Designing a nanobody against a DUF2188 domain

This site on a DUF2188 domain-containing protein from Pseudomonadota poses a problem of mixed chemistry. It consists mostly of loops, in which tryptophans and a valine lie among acidic and small polar residues. A binder has to cover the greasy groups without stripping water from their polar neighbours and leaving them unpartnered.

The target sequence: MSKELPKDPENEGWVLGWGVVRNAPWSFIGIYQSEDEAKSAANNAGEGYLVHHGSHKPGTDDFVWTS

The starting nanobody: QVQLVESGGGLVQPGGSLRLSCAASGFTFDDDSFFAMGWFRQAPGQGLEAVAAIILRSGRTYYADSVKGRFTISRDNSKNTLYLQMNSLRAEDTAVYYCAASTPGSRDLTGGYDYWGQGTLVTVSS

Computed backbone of the complex, before any changes:
């Protein structure tokens, strides 16, 4: 059975999780259920990739967070 | 020359409503110059607080917990204007309210803003 990310209760069609992104230029690698999985993916993706807990629209490269 | 000009502030009683406007010039909401726009506020002696934000392409919104259910961010692309509808106002909503725009380099809806208006004062008092 595949794991499912929680739905974002405030934004239909978005899911919550740990995203791996680079700001300049914008790049979205993926979204993960745990911070540790995301950190491993960020390390593999190379320089400039960071991990945030945030919201992602599946099928796009959209990901947003709050600080 | 990007400009953001807020208006609509004033004195209102607790429980009242007010609508803020932010007229934008130097870009259009649909020309991809900016990723998001937002409303921030600063009460006397306090730091700047993110109130609400909207992603310009998708219309997805963010609200601070303190304003959820009471405030609504929106925009009208034909007027190039951002709005904040504030209902059920409380004394703690008293602040200078700022309109801001974020460049595409940051997707932090509460902290990635580079362009700012001069602010409009909202006072909630009996």
């Amino acid at each position: 059975m595949s794991k499912e990310l929680p739905k974002d209760p405030e934004n239909e069609g978005w899911v919550l999780g740990w995203g791996v992104v680079r700001n300049a230029p914008w790049s979205f690698i993926g979204i993960y259920q745990s911070e540790d999985e995301a950190k491993s993916a960020a390390n593999n993706a190379g320089e400039g990739y960071l991990v945030h807990h945030g919201s992602h629209k599946p099928g796009t490269d959209d990901f947003v967070w709050t600080s | 020359q990007v400009q953001l000009v807020e208006s609509g502030g004033g004195l209102v009683q607790p429980g009242g409503s007010l609508r803020l406007s932010c007229a934008a010039s130097g870009f259009t909401f649909d020309d991809d110059s900016f990723f998001a726009m937002g409303w921030f506020r600063q009460a006397p002696g306090q730091g700047l607080e993110a109130v609400a934000a909207i992603i310009l392409r998708s219309g997805r919104t963010y609200y601070a917990d303190s304003v959820k259910g009471r405030f609504t961010i929106s925009r009208d692309n034909s007027k190039n204007t951002l709005y904040l509808q504030m209902n059920s106002l409380r004394a703690e909503d008293t602040a200078v309210y700022y309109c801001a725009a974020s460049t595409p380099g940051s997707r932090d809806l509460t902290g990635g803003y580079d362009y700012w208006g001069q602010g409009t004062l909202v006072t909630v008092s009996s």

Residues are numbered sequentially along each chain, without an antibody numbering scheme. Every structure here is a computed model, and every outcome is a prediction rather than a measurement.

At the start, the binder's third variable loop, CDR3, lays residues 107 to 110 along the target's last residues, Val64 to Ser67. From CDR2, Arg60 reaches target Asp8 and Trp14, while Phe35 in CDR1 rests on target Val64. Each round mutates the incumbent, the best design so far.

In the first round, with Arg60→His/Arg107→Phe applied, predicted binding is greatly reduced. Arg60 had formed a salt bridge with target Asp8, and Arg107 had lain against target Trp26, Val64 and Trp65. The variant cannot be placed reliably on the target, so its contacts are unknown, and neither mutation can be blamed alone.

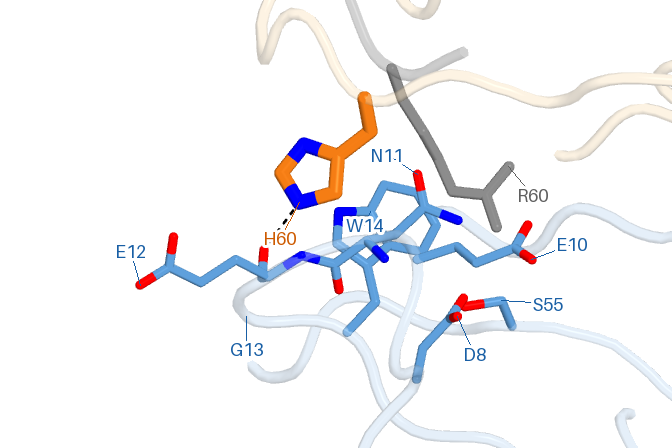
Arg60→His near target Asp8, Asn11, Trp14 and Ser55, with the old side chain gray, the new one orange and target residues blue. Throughout, dashed lines are the polar contacts of just the one model drawn; only those that persist from model to model count as bonds in the text.

Carrying Asp108→Met, the binder is expected to attach far less firmly. The aspartate hydrogen-bonds to both the backbone and the side chain of target Ser67, a job for which methionine is poorly equipped. That may explain the loss, although again the model offers no trustworthy arrangement to inspect.

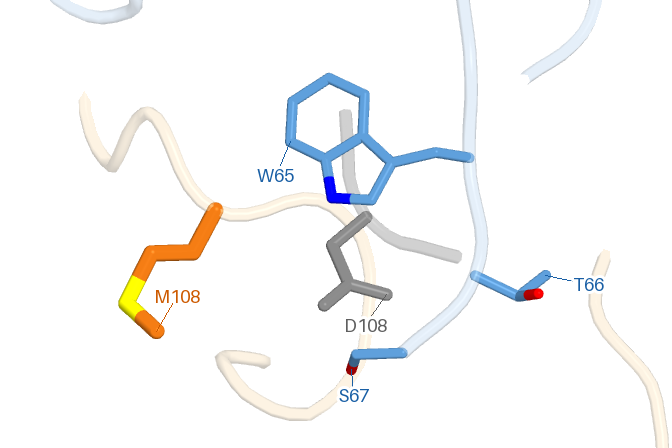
Asp108→Met, laid onto the earlier design's pose, beside target Trp65, Thr66 and Ser67.

The predicted outcome for Arg60→Tyr/Leu109→Thr, compared with the incumbent, is a gain. Tyr60 trades the salt bridge with target Asp8 for a hydrogen bond and fits against Asn11, Trp14, Ser55 and Val64. Thr109 keeps leucine's contacts and adds hydrogen bonds to target Thr66 and the Trp65 backbone. Binder Arg107 also finds a salt bridge with target Asp62. Either mutation could be responsible, and both carry forward.

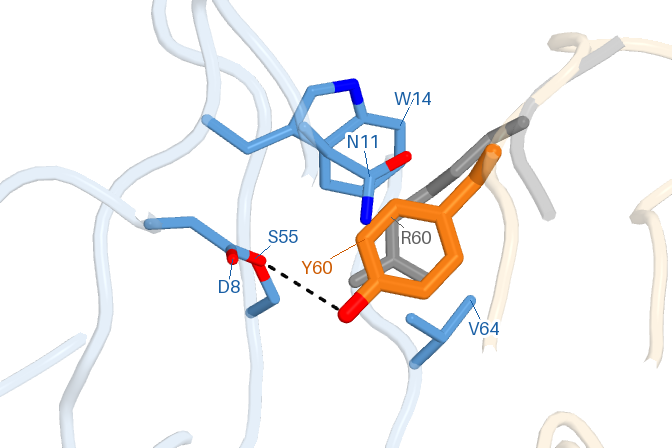
Arg60→Tyr among target Asp8, Asn11, Trp14, Ser55 and Val64.

In silico, the Ser58→Tyr/Arg107→Tyr variant's affinity declines sharply relative to the incumbent. In CDR2, Tyr58 gains real contact with target Trp14 and Asp62, which serine only grazed. Tyr107 preserves arginine's packing but loses the salt bridge to target Asp62, and binder Tyr60 loses its bond to target Asp8. The added contacts may not repay these polar losses.

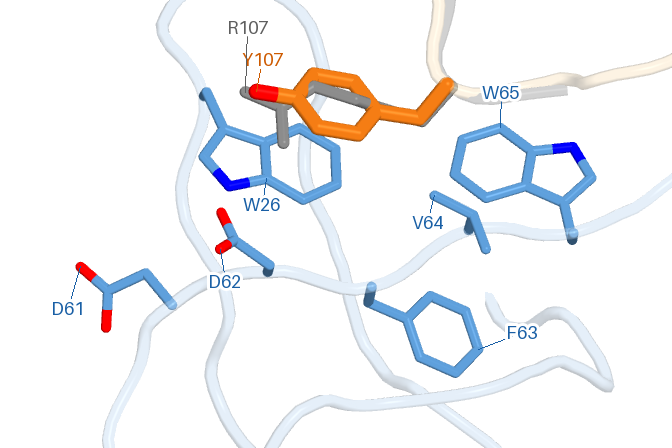
Arg107→Tyr beside target Trp26, Asp62, Val64 and Trp65.

As a variant of the incumbent, Gly105→Ser/Thr109→Leu is a stronger predicted binder, and it takes over. Binder residue 105, in CDR3, only brushes target Asn23 before and after. The restored Leu109 gives up threonine's extra hydrogen bonds but stays on target Val64, where binder Phe35 regains contact, while Arg107's salt bridge lapses. A more hydrophobic cover for the valine may help, though the serine could also matter by restricting the loop.

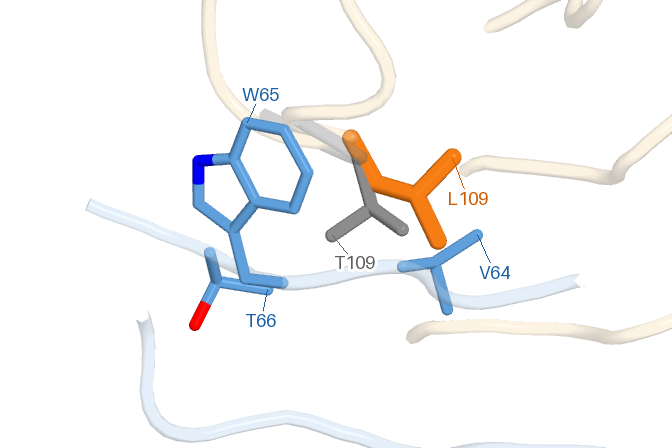
Thr109→Leu against target Val64, Trp65 and Thr66.

With Ser58→Ala/Asp108→Ser applied, modelled binding is reduced. Binder position 58 remains at the fringe of target Trp14. Ser108 still touches target Trp65 but makes neither of aspartate's hydrogen bonds to Ser67, and binder Thr110 lets go of the Ser67 backbone too. These losses point toward position 108, though the paired mutation leaves room for doubt.

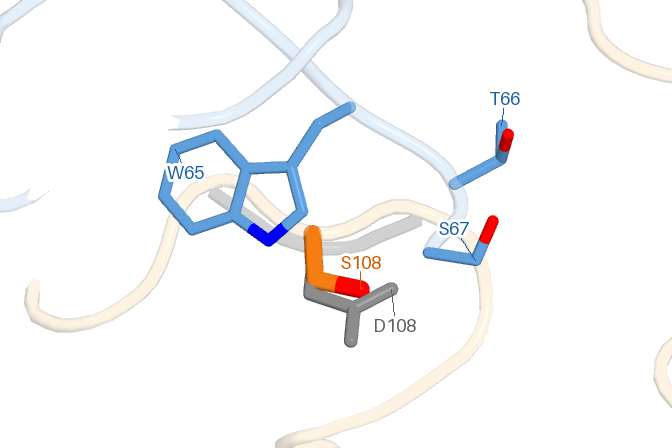
Asp108→Ser beside target Trp65, Thr66 and Ser67.

Carrying Phe35→His, the binder is predicted to attach less firmly. Phenylalanine rests on target Val64, whereas the smaller, more polar histidine hardly reaches it. Binder Arg107 recovers its salt bridge with target Asp62, but in this design that apparently does not make up for a ring left without a real partner.

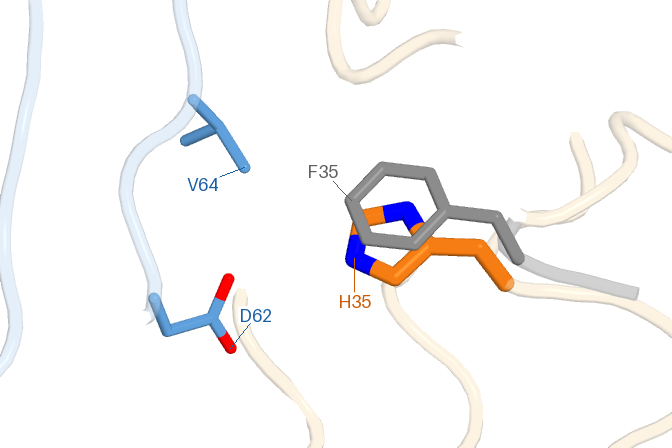
Phe35→His near target Asp62 and Val64.

The computed outcome for Tyr62→Asp, set against the incumbent, is a loss. This CDR2 tyrosine leans on target Thr66. Aspartate gives up that contact and brings a negative charge close to target Glu10, so lost packing and repulsion probably both contribute.

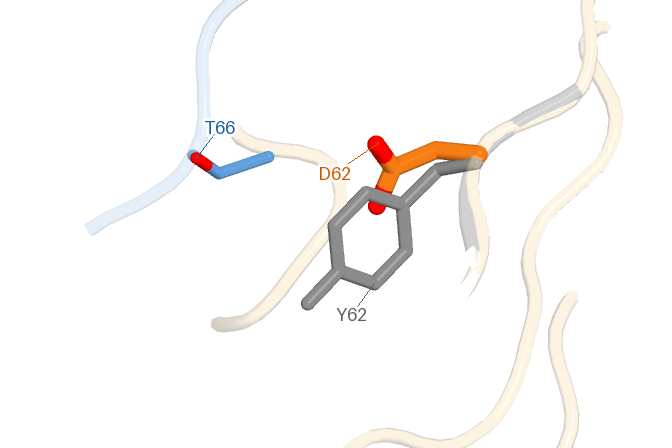
Binder Tyr62→Asp beside target Thr66.

For Tyr60→Gln/Leu109→Ile, computed affinity falls far below the incumbent's. Gln60 still meets target Asn11 and Trp14, but loses tyrosine's contacts with Asp8, Ser55 and Val64. Ile109 retains leucine's interactions and also touches target Thr66. The thinner coverage at position 60 is the more visible suspect, although isoleucine's different branching could have its own cost.

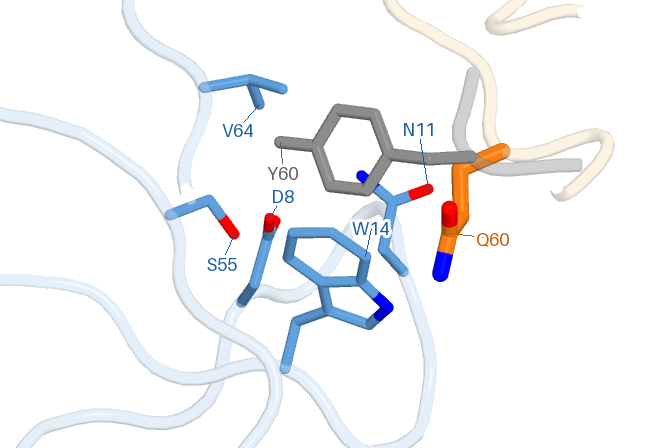
Tyr60→Gln among target Asp8, Asn11, Trp14, Ser55 and Val64.

The Tyr60→Arg/Ser105→Tyr variant is predicted to be a weaker binder than the incumbent. Arg60 restores the salt bridge with target Asp8, while Tyr105 reaches target Ala24 and bonds through its backbone to Asn23. However, binder Thr61 loses its backbone hydrogen bond to target Asn11. Attractive new contacts need not add up to a better interface.

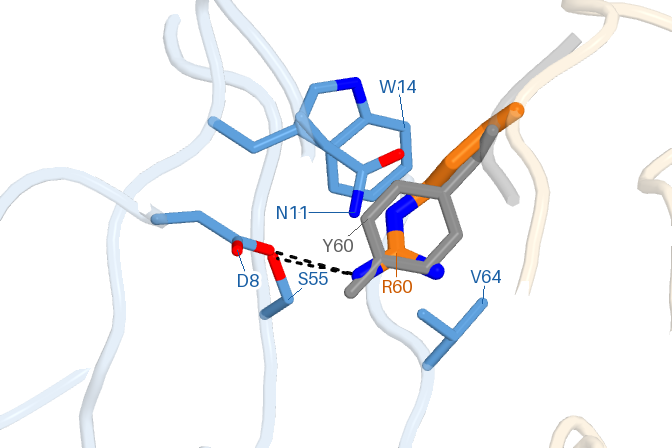
Tyr60→Arg among target Asp8, Asn11, Trp14, Ser55 and Val64.

With Ser106→Asn applied, predicted binding is enhanced, and the variant becomes the incumbent. Both the old and the new CDR3 residue only skim target Asn23 and Trp65, so the contacts do not explain the gain. An effect on the loop's preferred shape is one possibility.

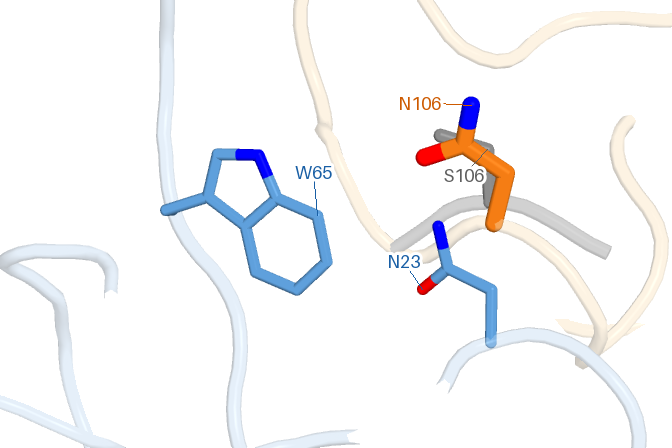
Ser106→Asn near target Asn23 and Trp65.

Carrying Pro104→Lys/Arg107→Met, the binder is expected to hold less firmly. Pro104 sat at the edge of target Asn23 and Trp26, and lysine finds no lasting partner. Met107 keeps the backbone pairing with target Trp65 but loses the Asp62 salt bridge and the packing against Trp26 and Trp65. Binder Asn106 picks up contacts with target Trp26 and Phe63, apparently too little to compensate. Removing proline may also loosen CDR3.

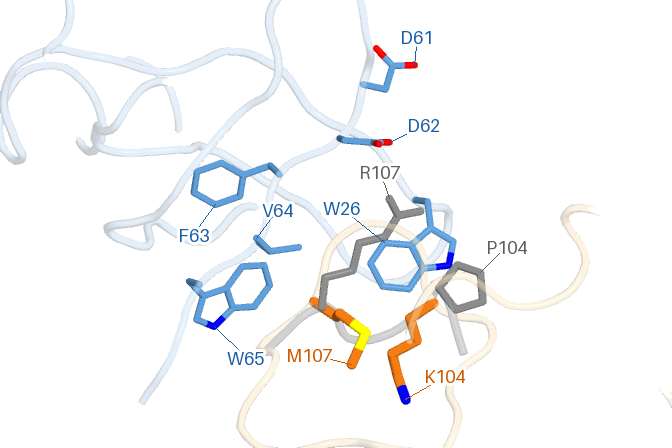
Pro104→Lys/Arg107→Met near target Trp26, Asp62, Phe63 and Trp65.

The modelled outcome for Tyr60→Arg alone is a loss against the incumbent. Arginine again pairs with target Asp8 and hydrogen-bonds to Ser55, but both it and binder Ile55 are now off target Val64. With the mutation isolated, this patch appears to prefer a broad aromatic ring to a flexible side chain of complementary charge.

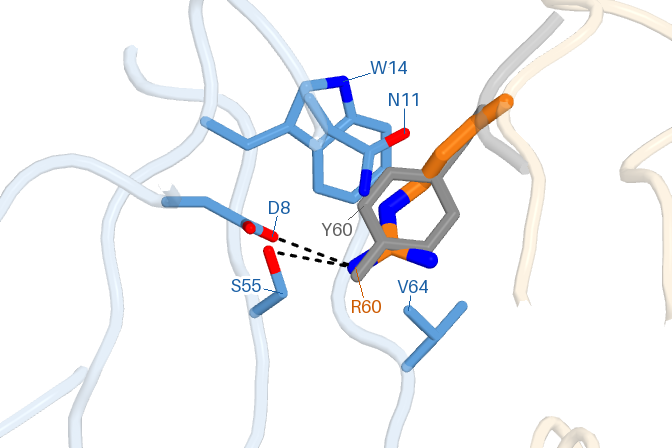
Tyr60→Arg beside target Asp8, Trp14, Ser55 and Val64.

In silico, Phe35→His, tried again, improves affinity over the incumbent and is kept. This time histidine exchanges phenylalanine's contact with target Val64 for packing and a hydrogen bond with target Asp62, while binder Arg107 settles onto the valine. The only sequence difference from the earlier attempt is Asn106, which suggests that a change in CDR3 can decide whether a CDR1 side chain finds a polar partner.

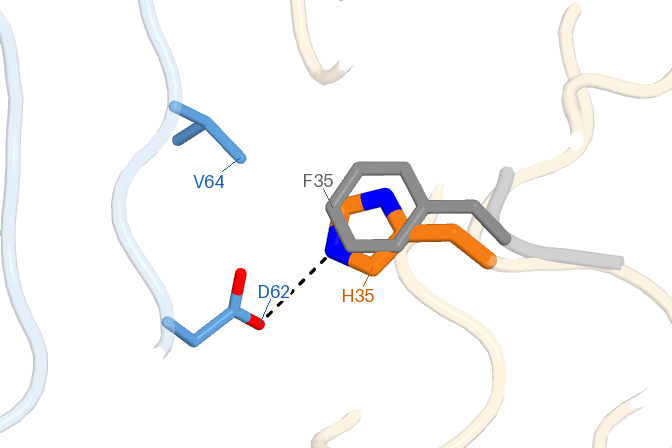
Phe35→His beside target Asp62 and Val64.

As a variant of this incumbent, Asp108→Asn is a weaker predicted binder. Asparagine has nearly the same shape and still contacts target Trp65, yet the hydrogen bonds to the Ser67 backbone and side chain disappear. They seem to depend on the carboxylate, a stronger acceptor than a neutral amide.

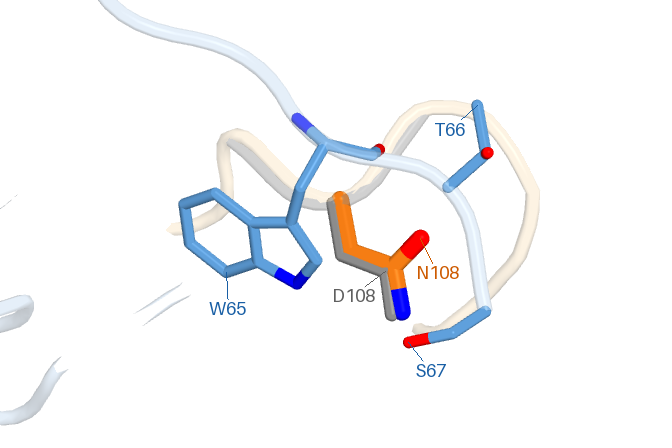
Asp108→Asn beside target Trp65, Thr66 and Ser67.

With Tyr60→Phe applied, predicted binding is roughly maintained, and the incumbent keeps its tyrosine. Removing the hydroxyl removes the hydrogen bond to target Asp8, while the ring stays against Asn11, Trp14, Ser55 and Val64. The ring therefore seems to supply most of this position's value.

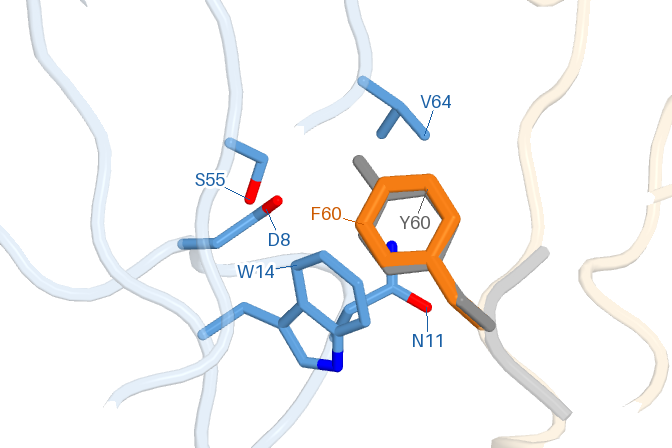
Tyr60→Phe among target Asp8, Asn11, Trp14, Ser55 and Val64.

Carrying Thr110→Gln, the binder is predicted to attach much less firmly. Both residues touch target Thr66 and hydrogen-bond to the Ser67 backbone. Elsewhere, binder His35 loses its packing against target Asp62, but the contacts hardly account for so large a drop. Threonine's compact, branched shape may help hold the loop in place.

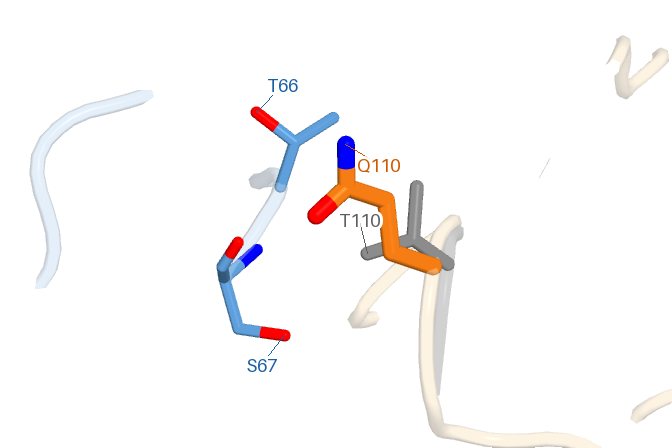
Thr110→Gln beside target Thr66 and Ser67.

The computed outcome for Arg107→Met/Thr110→Asn, compared with the incumbent, is a large loss. Met107 retains arginine's packing and backbone pairing but cannot form the salt bridge with target Asp62, and binder His35 loses that aspartate as well. Asn110 drops the hydrogen bond to the target's Ser67 backbone. Polar contacts fail at both ends of this stretch, and either mutation may be responsible.

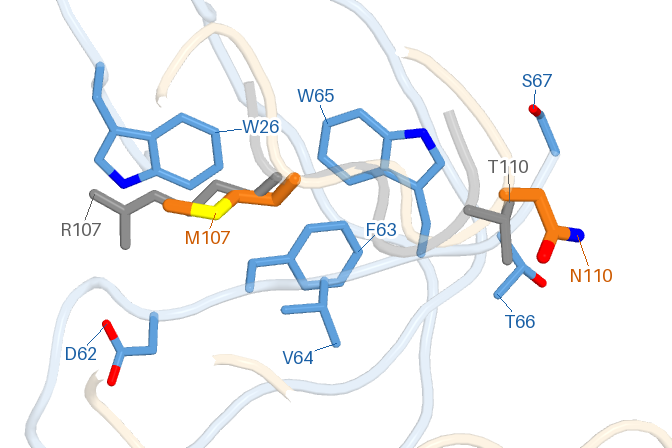
Arg107→Met/Thr110→Asn along target Trp26 and Asp62 through Ser67.

The best design overall carries Phe35→His/Arg60→Tyr/Gly105→Ser/Ser106→Asn, with Leu109 back where it began. It is predicted to bind far better than the starting nanobody, and its interface is modelled with confidence.

Its sequence: QVQLVESGGGLVQPGGSLRLSCAASGFTFDDDSFHAMGWFRQAPGQGLEAVAAIILRSGYTYYADSVKGRFTISRDNSKNTLYLQMNSLRAEDTAVYYCAASTPSNRDLTGGYDYWGQGTLVTVSS

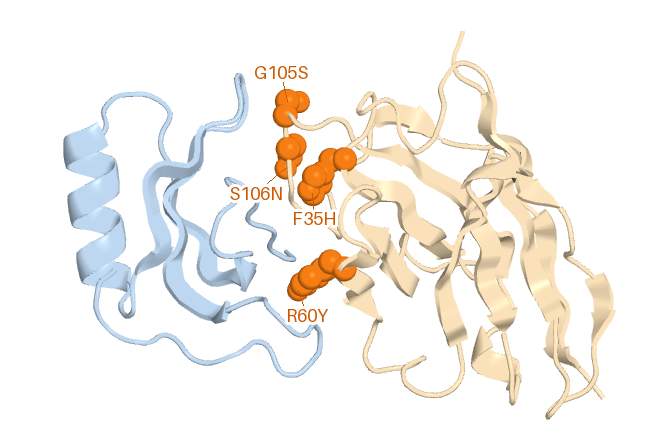
The whole final complex, with the target pale blue, the binder pale orange and side chains that differ from the start as orange spheres.

The predictions favor a binder whose CDR3 runs along the end of the target chain, with residues 107 and 109 pairing backbone to backbone with target Trp65. They favor arginine at 107, which can both lie against the target's tryptophans and reach Asp62, and aspartate at 108 for target Ser67. Leucine at 109 suits target Val64, though it was never varied alone, and compact threonine at 110 suits target Thr66 and Ser67.

In CDR2, the models prefer an aromatic ring at 60, tyrosine or phenylalanine, over target Trp14 and Val64, and tyrosine at 62 against target Thr66. Binder Asn106 helps for reasons the contacts leave open, and in its company histidine at 35 is favored as a partner for target Asp62. The changes to avoid are a negative charge near target Glu10, a flexible chain in place of the ring at binder position 60, a longer amide at 110, and loss of the charge at 107 or 108.